# Shaping a minibinder against TonB

The target is the energy transducer TonB from Flavobacteriaceae, possibly a single domain of it, and the binder is a 65-residue miniprotein. All structures here are computed, and each outcome reflects how a prediction model rates the interface, not a measurement.

Target sequence: VIDEVPVFPGCENESDEEAKKKCMSSGIANFVNSNFKVKEMREFAEVGMNRVIVQFKIDSTGQVVNAEARARSPELEAEAIRVVNALPKMEPGKQRGKEVGVMYSLPIVFQVGE

Starting design: MLKYKVLLKSKNDTKIIEIEVENYTYDEVFDNSELQFEASEEAIKKVKKYIEKYDLKGRDVFIVI

The binder's third strand pairs with a TonB strand, V61 and I63 making backbone hydrogen bonds to TonB's Q111 and V109. Beside them, binder F62 rests on a largely hydrophobic patch around TonB's V32, F36 and I108. The binder's first helix reaches TonB's K21 and Y104, while its second lies across TonB's M49, R51 and S105.

Each trial modifies the best design so far, called the template, and is compared with it.

## Trial 1: F30Y and I44F

Together, F30Y and I44F are predicted to be damaging. In the template, F30 in the first helix packs against TonB's V102 and Y104, and I44 in the second against TonB's M49 and V109. The variant cannot be placed reliably. Either the added hydroxyl or the bulkier ring might disturb these nonpolar contacts.

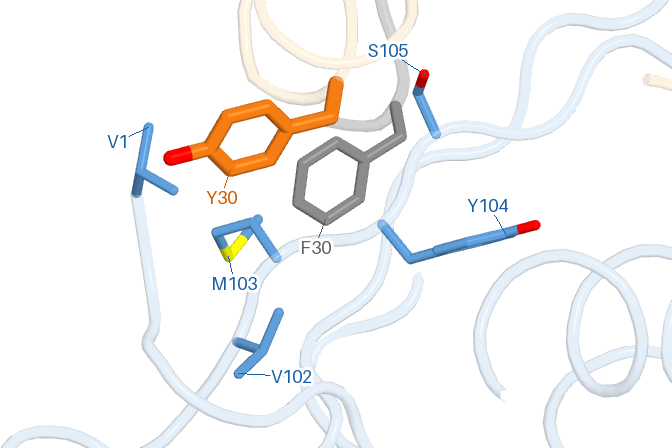
F30Y overlaid on the template's pose near TonB's V102 and Y104, with the old side chain gray, the new one orange and target residues blue. Here and below, any dashes link polar atoms that lie close in one sampled model; the text counts only contacts that most of the models share.

## Trial 2: D31E and I65V

D31E with I65V is predicted to be tolerated, making little difference. Loop residue D31 lies against TonB's M103, whereas the longer glutamate only grazes M103 and Q55. At the binder's end, valine keeps isoleucine's contact with TonB's P107. Neither change is kept.

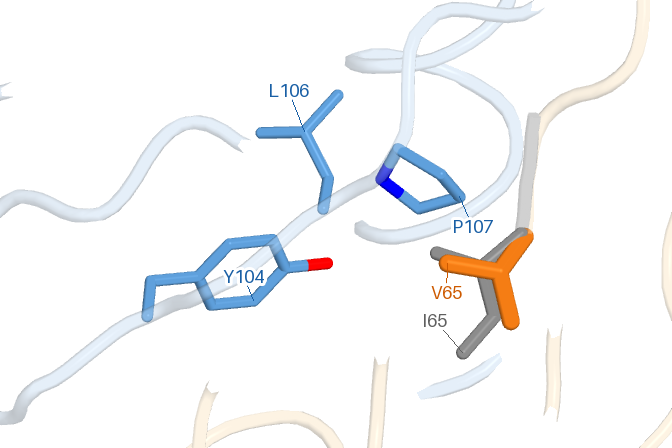
I65V beside TonB's L106 and P107.

## Trial 3: Q36K

The model predicts Q36K to be advantageous. In the second helix, glutamine hydrogen-bonds to both the side chain and backbone of TonB's S105 and packs against S105 and P107. Lysine retains just the backbone bond, an interaction its amine suits.

Elsewhere, binder Y26 gains a backbone bond to TonB's E18, binder K9 moves from TonB's N33 to V38, and binder Y4 and V29 lose contacts. The benefit may come from this resettling, since the local contacts do not explain it. Q36K enters the template.

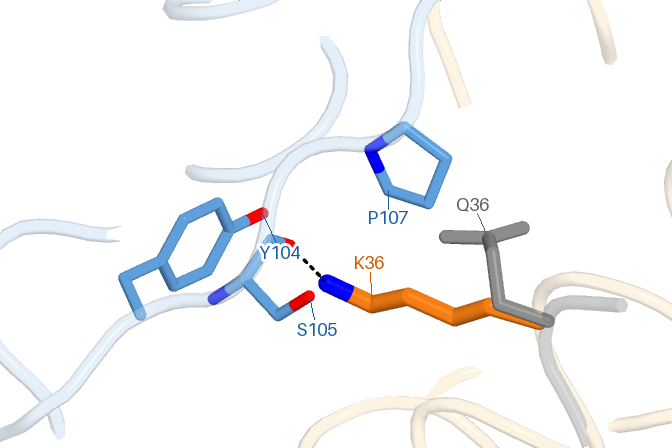
Q36K near TonB's S105 and P107, with the old binder overlaid on the new pose.

## Trial 4: Y26N

Y26N is predicted to be severely damaging. The tyrosine, in the first helix, spreads across E18, K21, K22 and S25 on a TonB helix. With asparagine, no dependable pose emerges. Even charged residues have nonpolar stems, and a broad ring probably covers them in a way a small amide cannot.

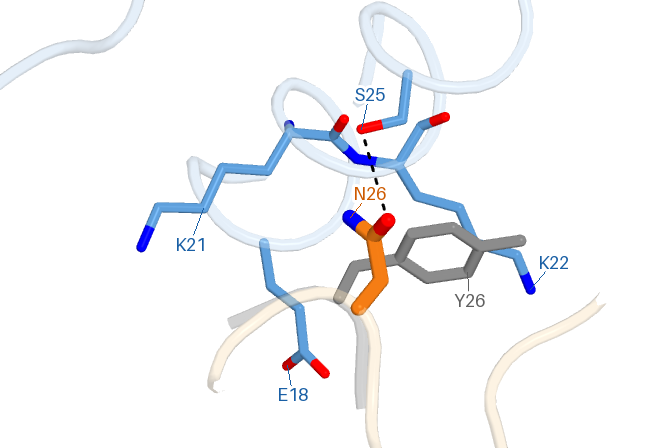
Y26N beside TonB's E18, K21, K22 and S25.

## Trial 5: K3R and I63M

Combining K3R with I63M is predicted to be advantageous. Position 3, in the first strand, remains a positive charge close to TonB's K22. Methionine at 63 preserves the backbone pairing with TonB's V109 and adds packing against it, which isoleucine lacks in the current template. That flexible hydrophobic side chain is a plausible cause, though its effect is not isolated. Both changes carry forward.

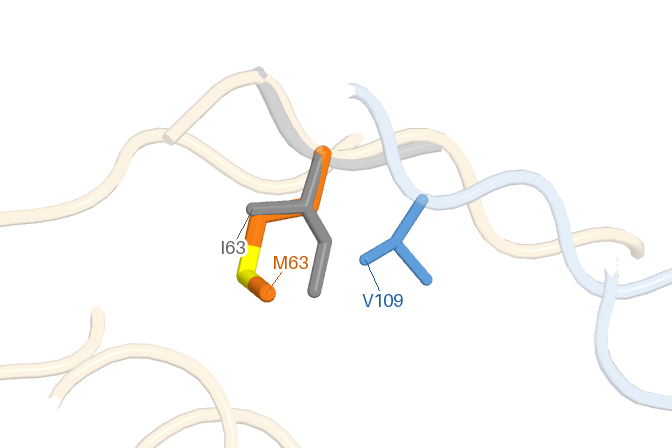
I63M against TonB's V109.

## Trial 6: R59Y

For R59Y, the prediction is severely damaging. Arginine, in the loop before the third strand, only brushes TonB's Q111 and G113. Tyrosine makes no consistent contact, and the binder docks differently. Such faint contacts do not account for so large a loss.

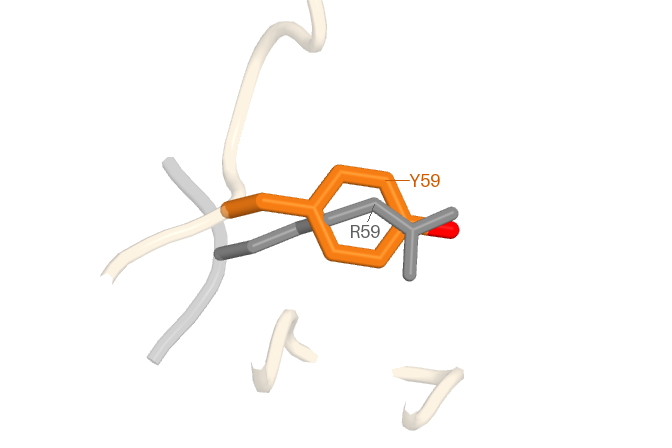
R59Y, with the old binder overlaid on the new pose and no target residue close enough to draw.

## Trial 7: F30D and E41Q

F30D and E41Q together are predicted to be highly damaging. Binder F30 now nestles among TonB's V5, K21, M24 and Y104, while E41 in the second helix hardly reaches TonB's R51. The model finds no convincing placement for the variant. Putting a carboxylate in a largely nonpolar site seems the likelier problem, although neutralizing E41 could contribute.

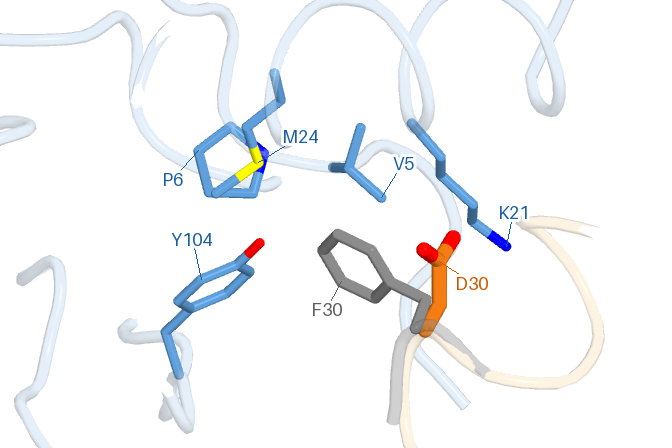
F30D overlaid on the template's pose near TonB's V5, K21, M24 and Y104.

## Trial 8: R3Y and D27N

The pairing of R3Y and D27N is predicted to be strongly damaging. Tyrosine replaces a like-charge approach to TonB's K22 with packing. In the first helix, asparagine trades D27's salt bridge with TonB's K21 for hydrogen bonds to E18 and K21. Binder K9 and D60 also lose packing. The new contacts look reasonable, but may not make up for the lost charge pair.

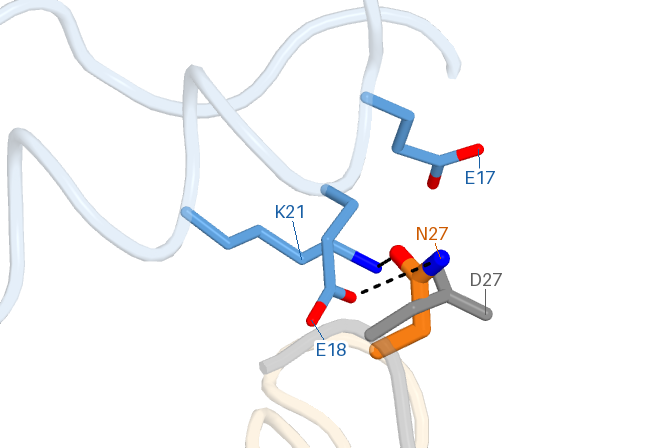
D27N near TonB's E18 and K21.

## Trial 9: M63Y and V64Y

Introducing M63Y and V64Y is predicted to be severely damaging. These neighbours point to opposite faces of the third strand, M63 toward TonB's V109 and V64 toward TonB's A29, V32 and L106. The variant has no reliable pose, perhaps because one or both rings are too large to let the strands pair.

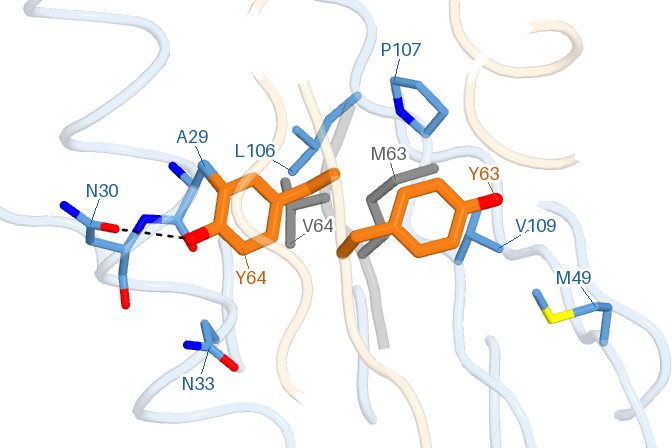
M63Y and V64Y near TonB's A29, L106 and V109.

## Trial 10: K9Q

K9Q is predicted to be tolerated, with essentially no change. This first-strand lysine packs against TonB's V38, and glutamine does the same while also reaching TonB's K39. The charge appears dispensable, but the template keeps lysine.

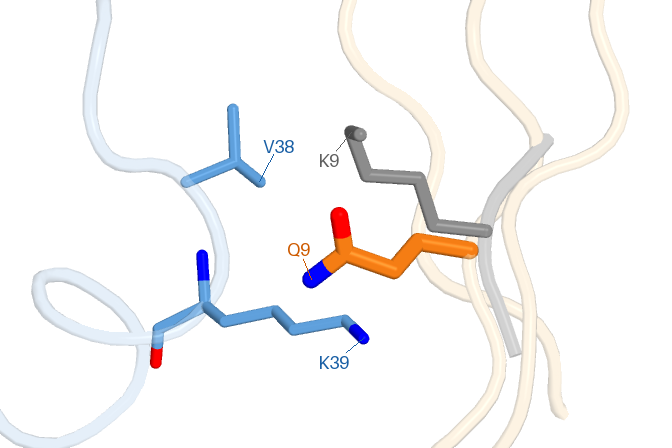
K9Q beside TonB's V38 and K39.

## Trial 11: D60P

The model predicts D60P to be very damaging. At the start of the third strand, aspartate forms a salt bridge with TonB's R42, hydrogen-bonds to the backbone of TonB's G113 and packs against R42 and F110. Proline touches TonB's V109 instead, in an altered pose. Lacking a carboxylate and restricting the backbone, it probably cannot anchor this end of the strand.

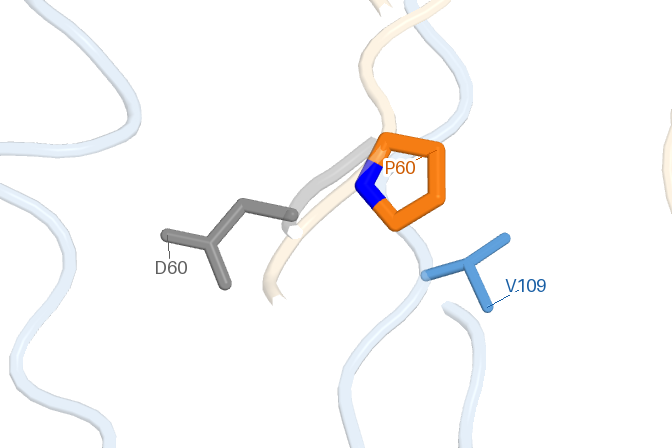
D60P near TonB's V109, with the old binder overlaid on the new pose.

## Trial 12: K11E and I65V

K11E with I65V is predicted to be advantageous. Loop position 11 has no consistent target contact before or after. Valine at 65 keeps the backbone bond and packing with TonB's P107 but gives up contact with V109, and binder Y26 stops packing on TonB's E18.

These contacts do not explain the gain. I65V also appeared in the neutral trial 2, but with another partner and template, so neither change can claim the credit. Both join the template.

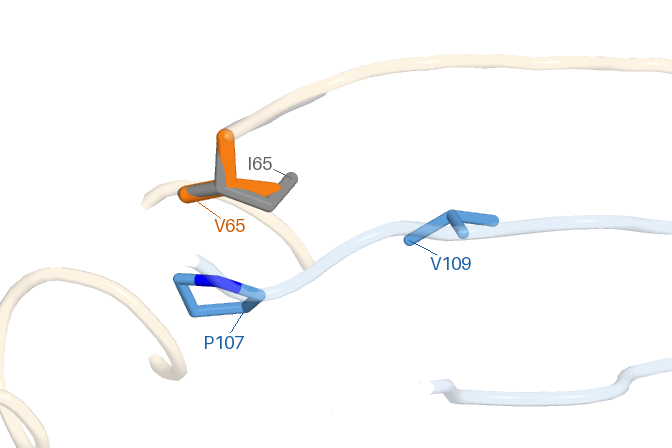
I65V near TonB's P107 and V109.

## Trial 13: L7R and F37L

Together, L7R and F37L are predicted to be severely damaging. In the first strand, arginine keeps leucine's packing on TonB's N33 and adds a hydrogen bond. In the second helix, F37 lies against TonB's R51, but leucine contacts TonB's P107 instead. Aromatic rings pack well on arginine, so that loss may matter. Binder K9 also leaves TonB's V38.

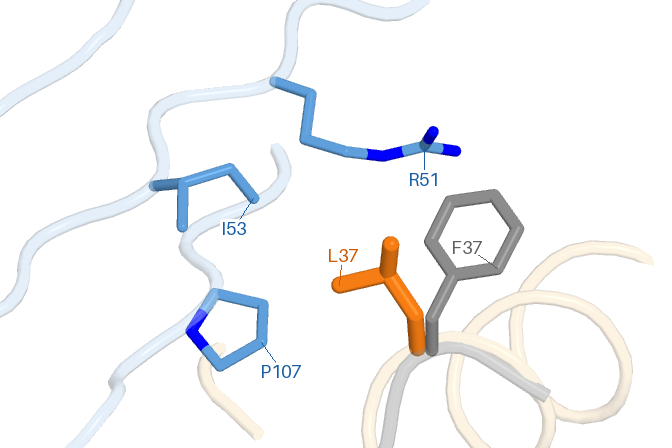
F37L near TonB's R51, I53 and P107.

## Trial 14: L7R and D27S

L7R combined with D27S is predicted to be damaging. Arginine exchanges leucine's packing for hydrogen bonds to TonB's N33, and binder K9 again loses TonB's V38. Serine removes a like-charge approach to TonB's E18 and hydrogen-bonds to E18 and K21, but forfeits the K21 salt bridge. As in trial 8, extra hydrogen bonds may be poor compensation.

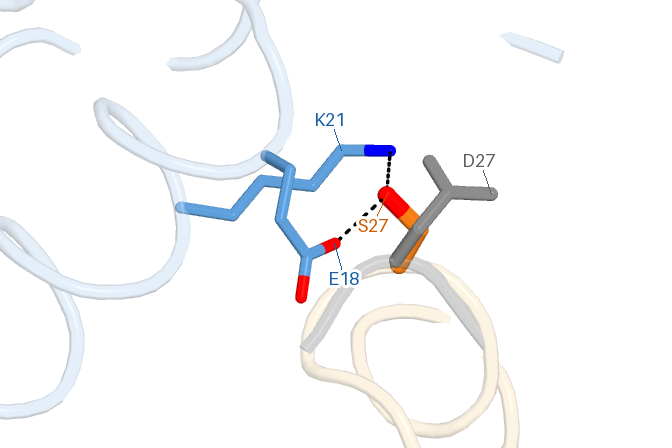
D27S beside TonB's E18 and K21.

## Trial 15: L7R and D60P

For L7R with D60P, the predicted effect is highly damaging. The changes replace the leucine on TonB's N33 and the aspartate holding TonB's R42 and G113, and no trustworthy pose results. D60P alone was very damaging in trial 11, so this says little about L7R.

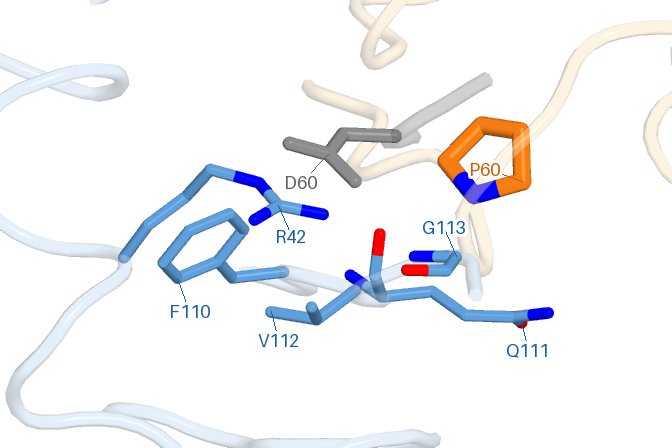
D60P overlaid on the template's pose near TonB's R42, F110 and G113.

## Trial 16: D27S and S33I

D27S and S33I are jointly predicted to be severely damaging. Beyond removing the charge that pairs with TonB's K21, they replace a second-helix hydroxyl bonded to TonB's S105 with a branched hydrocarbon. The binder's placement becomes uncertain. D27S retained a pose in trial 14, which casts suspicion on S33I or the combination.

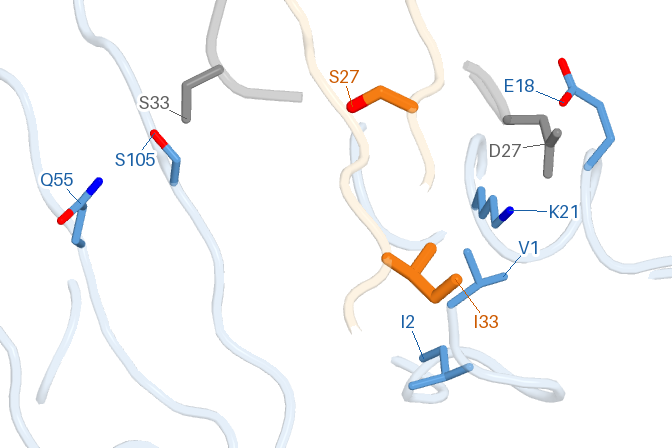
S33I and D27S overlaid on the template's pose near TonB's S105, E18 and K21.

## Trial 17: K5R and D60E

The model predicts K5R with D60E to be strongly damaging. The binder docks differently: first-strand position 5 leaves its hydrogen bond with TonB's N30 for contacts with TonB's K22, S25 and S26. Glutamate at 60 packs on TonB's V38, losing aspartate's links to R42 and G113. Both changes preserve charge, so side-chain length or shape may matter at one or both sites.

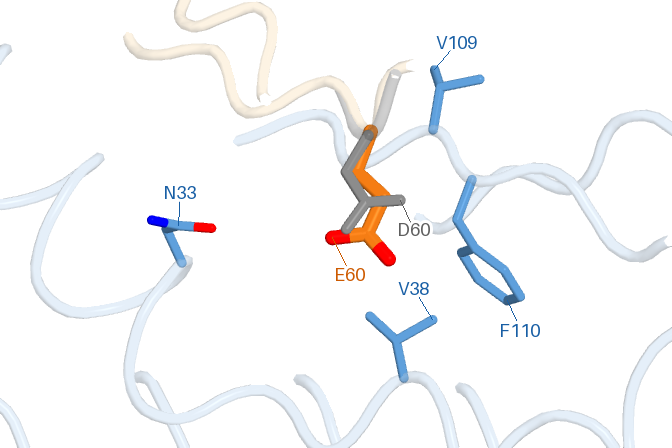
D60E near TonB's V38 and F110, with the old binder overlaid on the new pose.

## The resulting design

The best design comes from trial 12 and carries K3R, K11E, Q36K, I63M and I65V. Its interface is confidently modelled and predicted to be far better than the starting one.

Final design: MLRYKVLLKSENDTKIIEIEVENYTYDEVFDNSELKFEASEEAIKKVKKYIEKYDLKGRDVFMVV

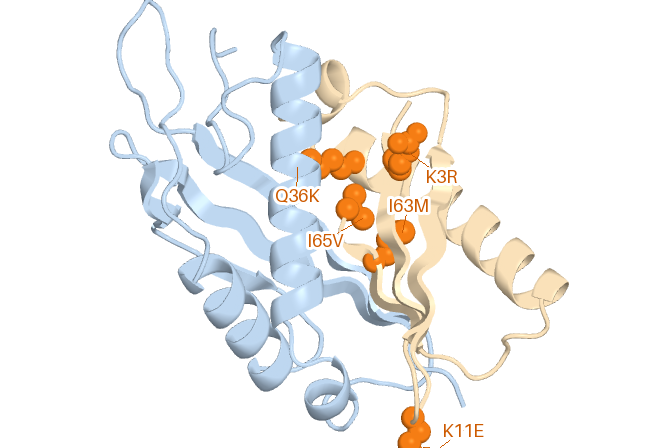
The final complex, with TonB pale blue, the binder pale orange and side chains that differ from the start as orange spheres.

## What TonB wants from a binder

The predictions favor a binder strand paired with TonB's P107, V109 and Q111. Along it, they favor aspartate at 60 facing TonB's R42, and hydrophobic side chains from 61 to 65, with F62 on TonB's nonpolar patch and moderate sizes at 63 and 64.

In the binder's helices, the clearest preferences are tyrosine at 26 against TonB's helix and lysine at 36 near TonB's S105. Paired changes more tentatively support an acid at 27 for TonB's K21, phenylalanines at 30 and 37, and serine at 33. Binder position 9 accepts lysine or glutamine.

The predictions argue against a small polar residue at 26, tyrosine at 59, proline at 60, and tyrosines at both 63 and 64. They also counsel caution about trading established packing or salt bridges for extra hydrogen bonds.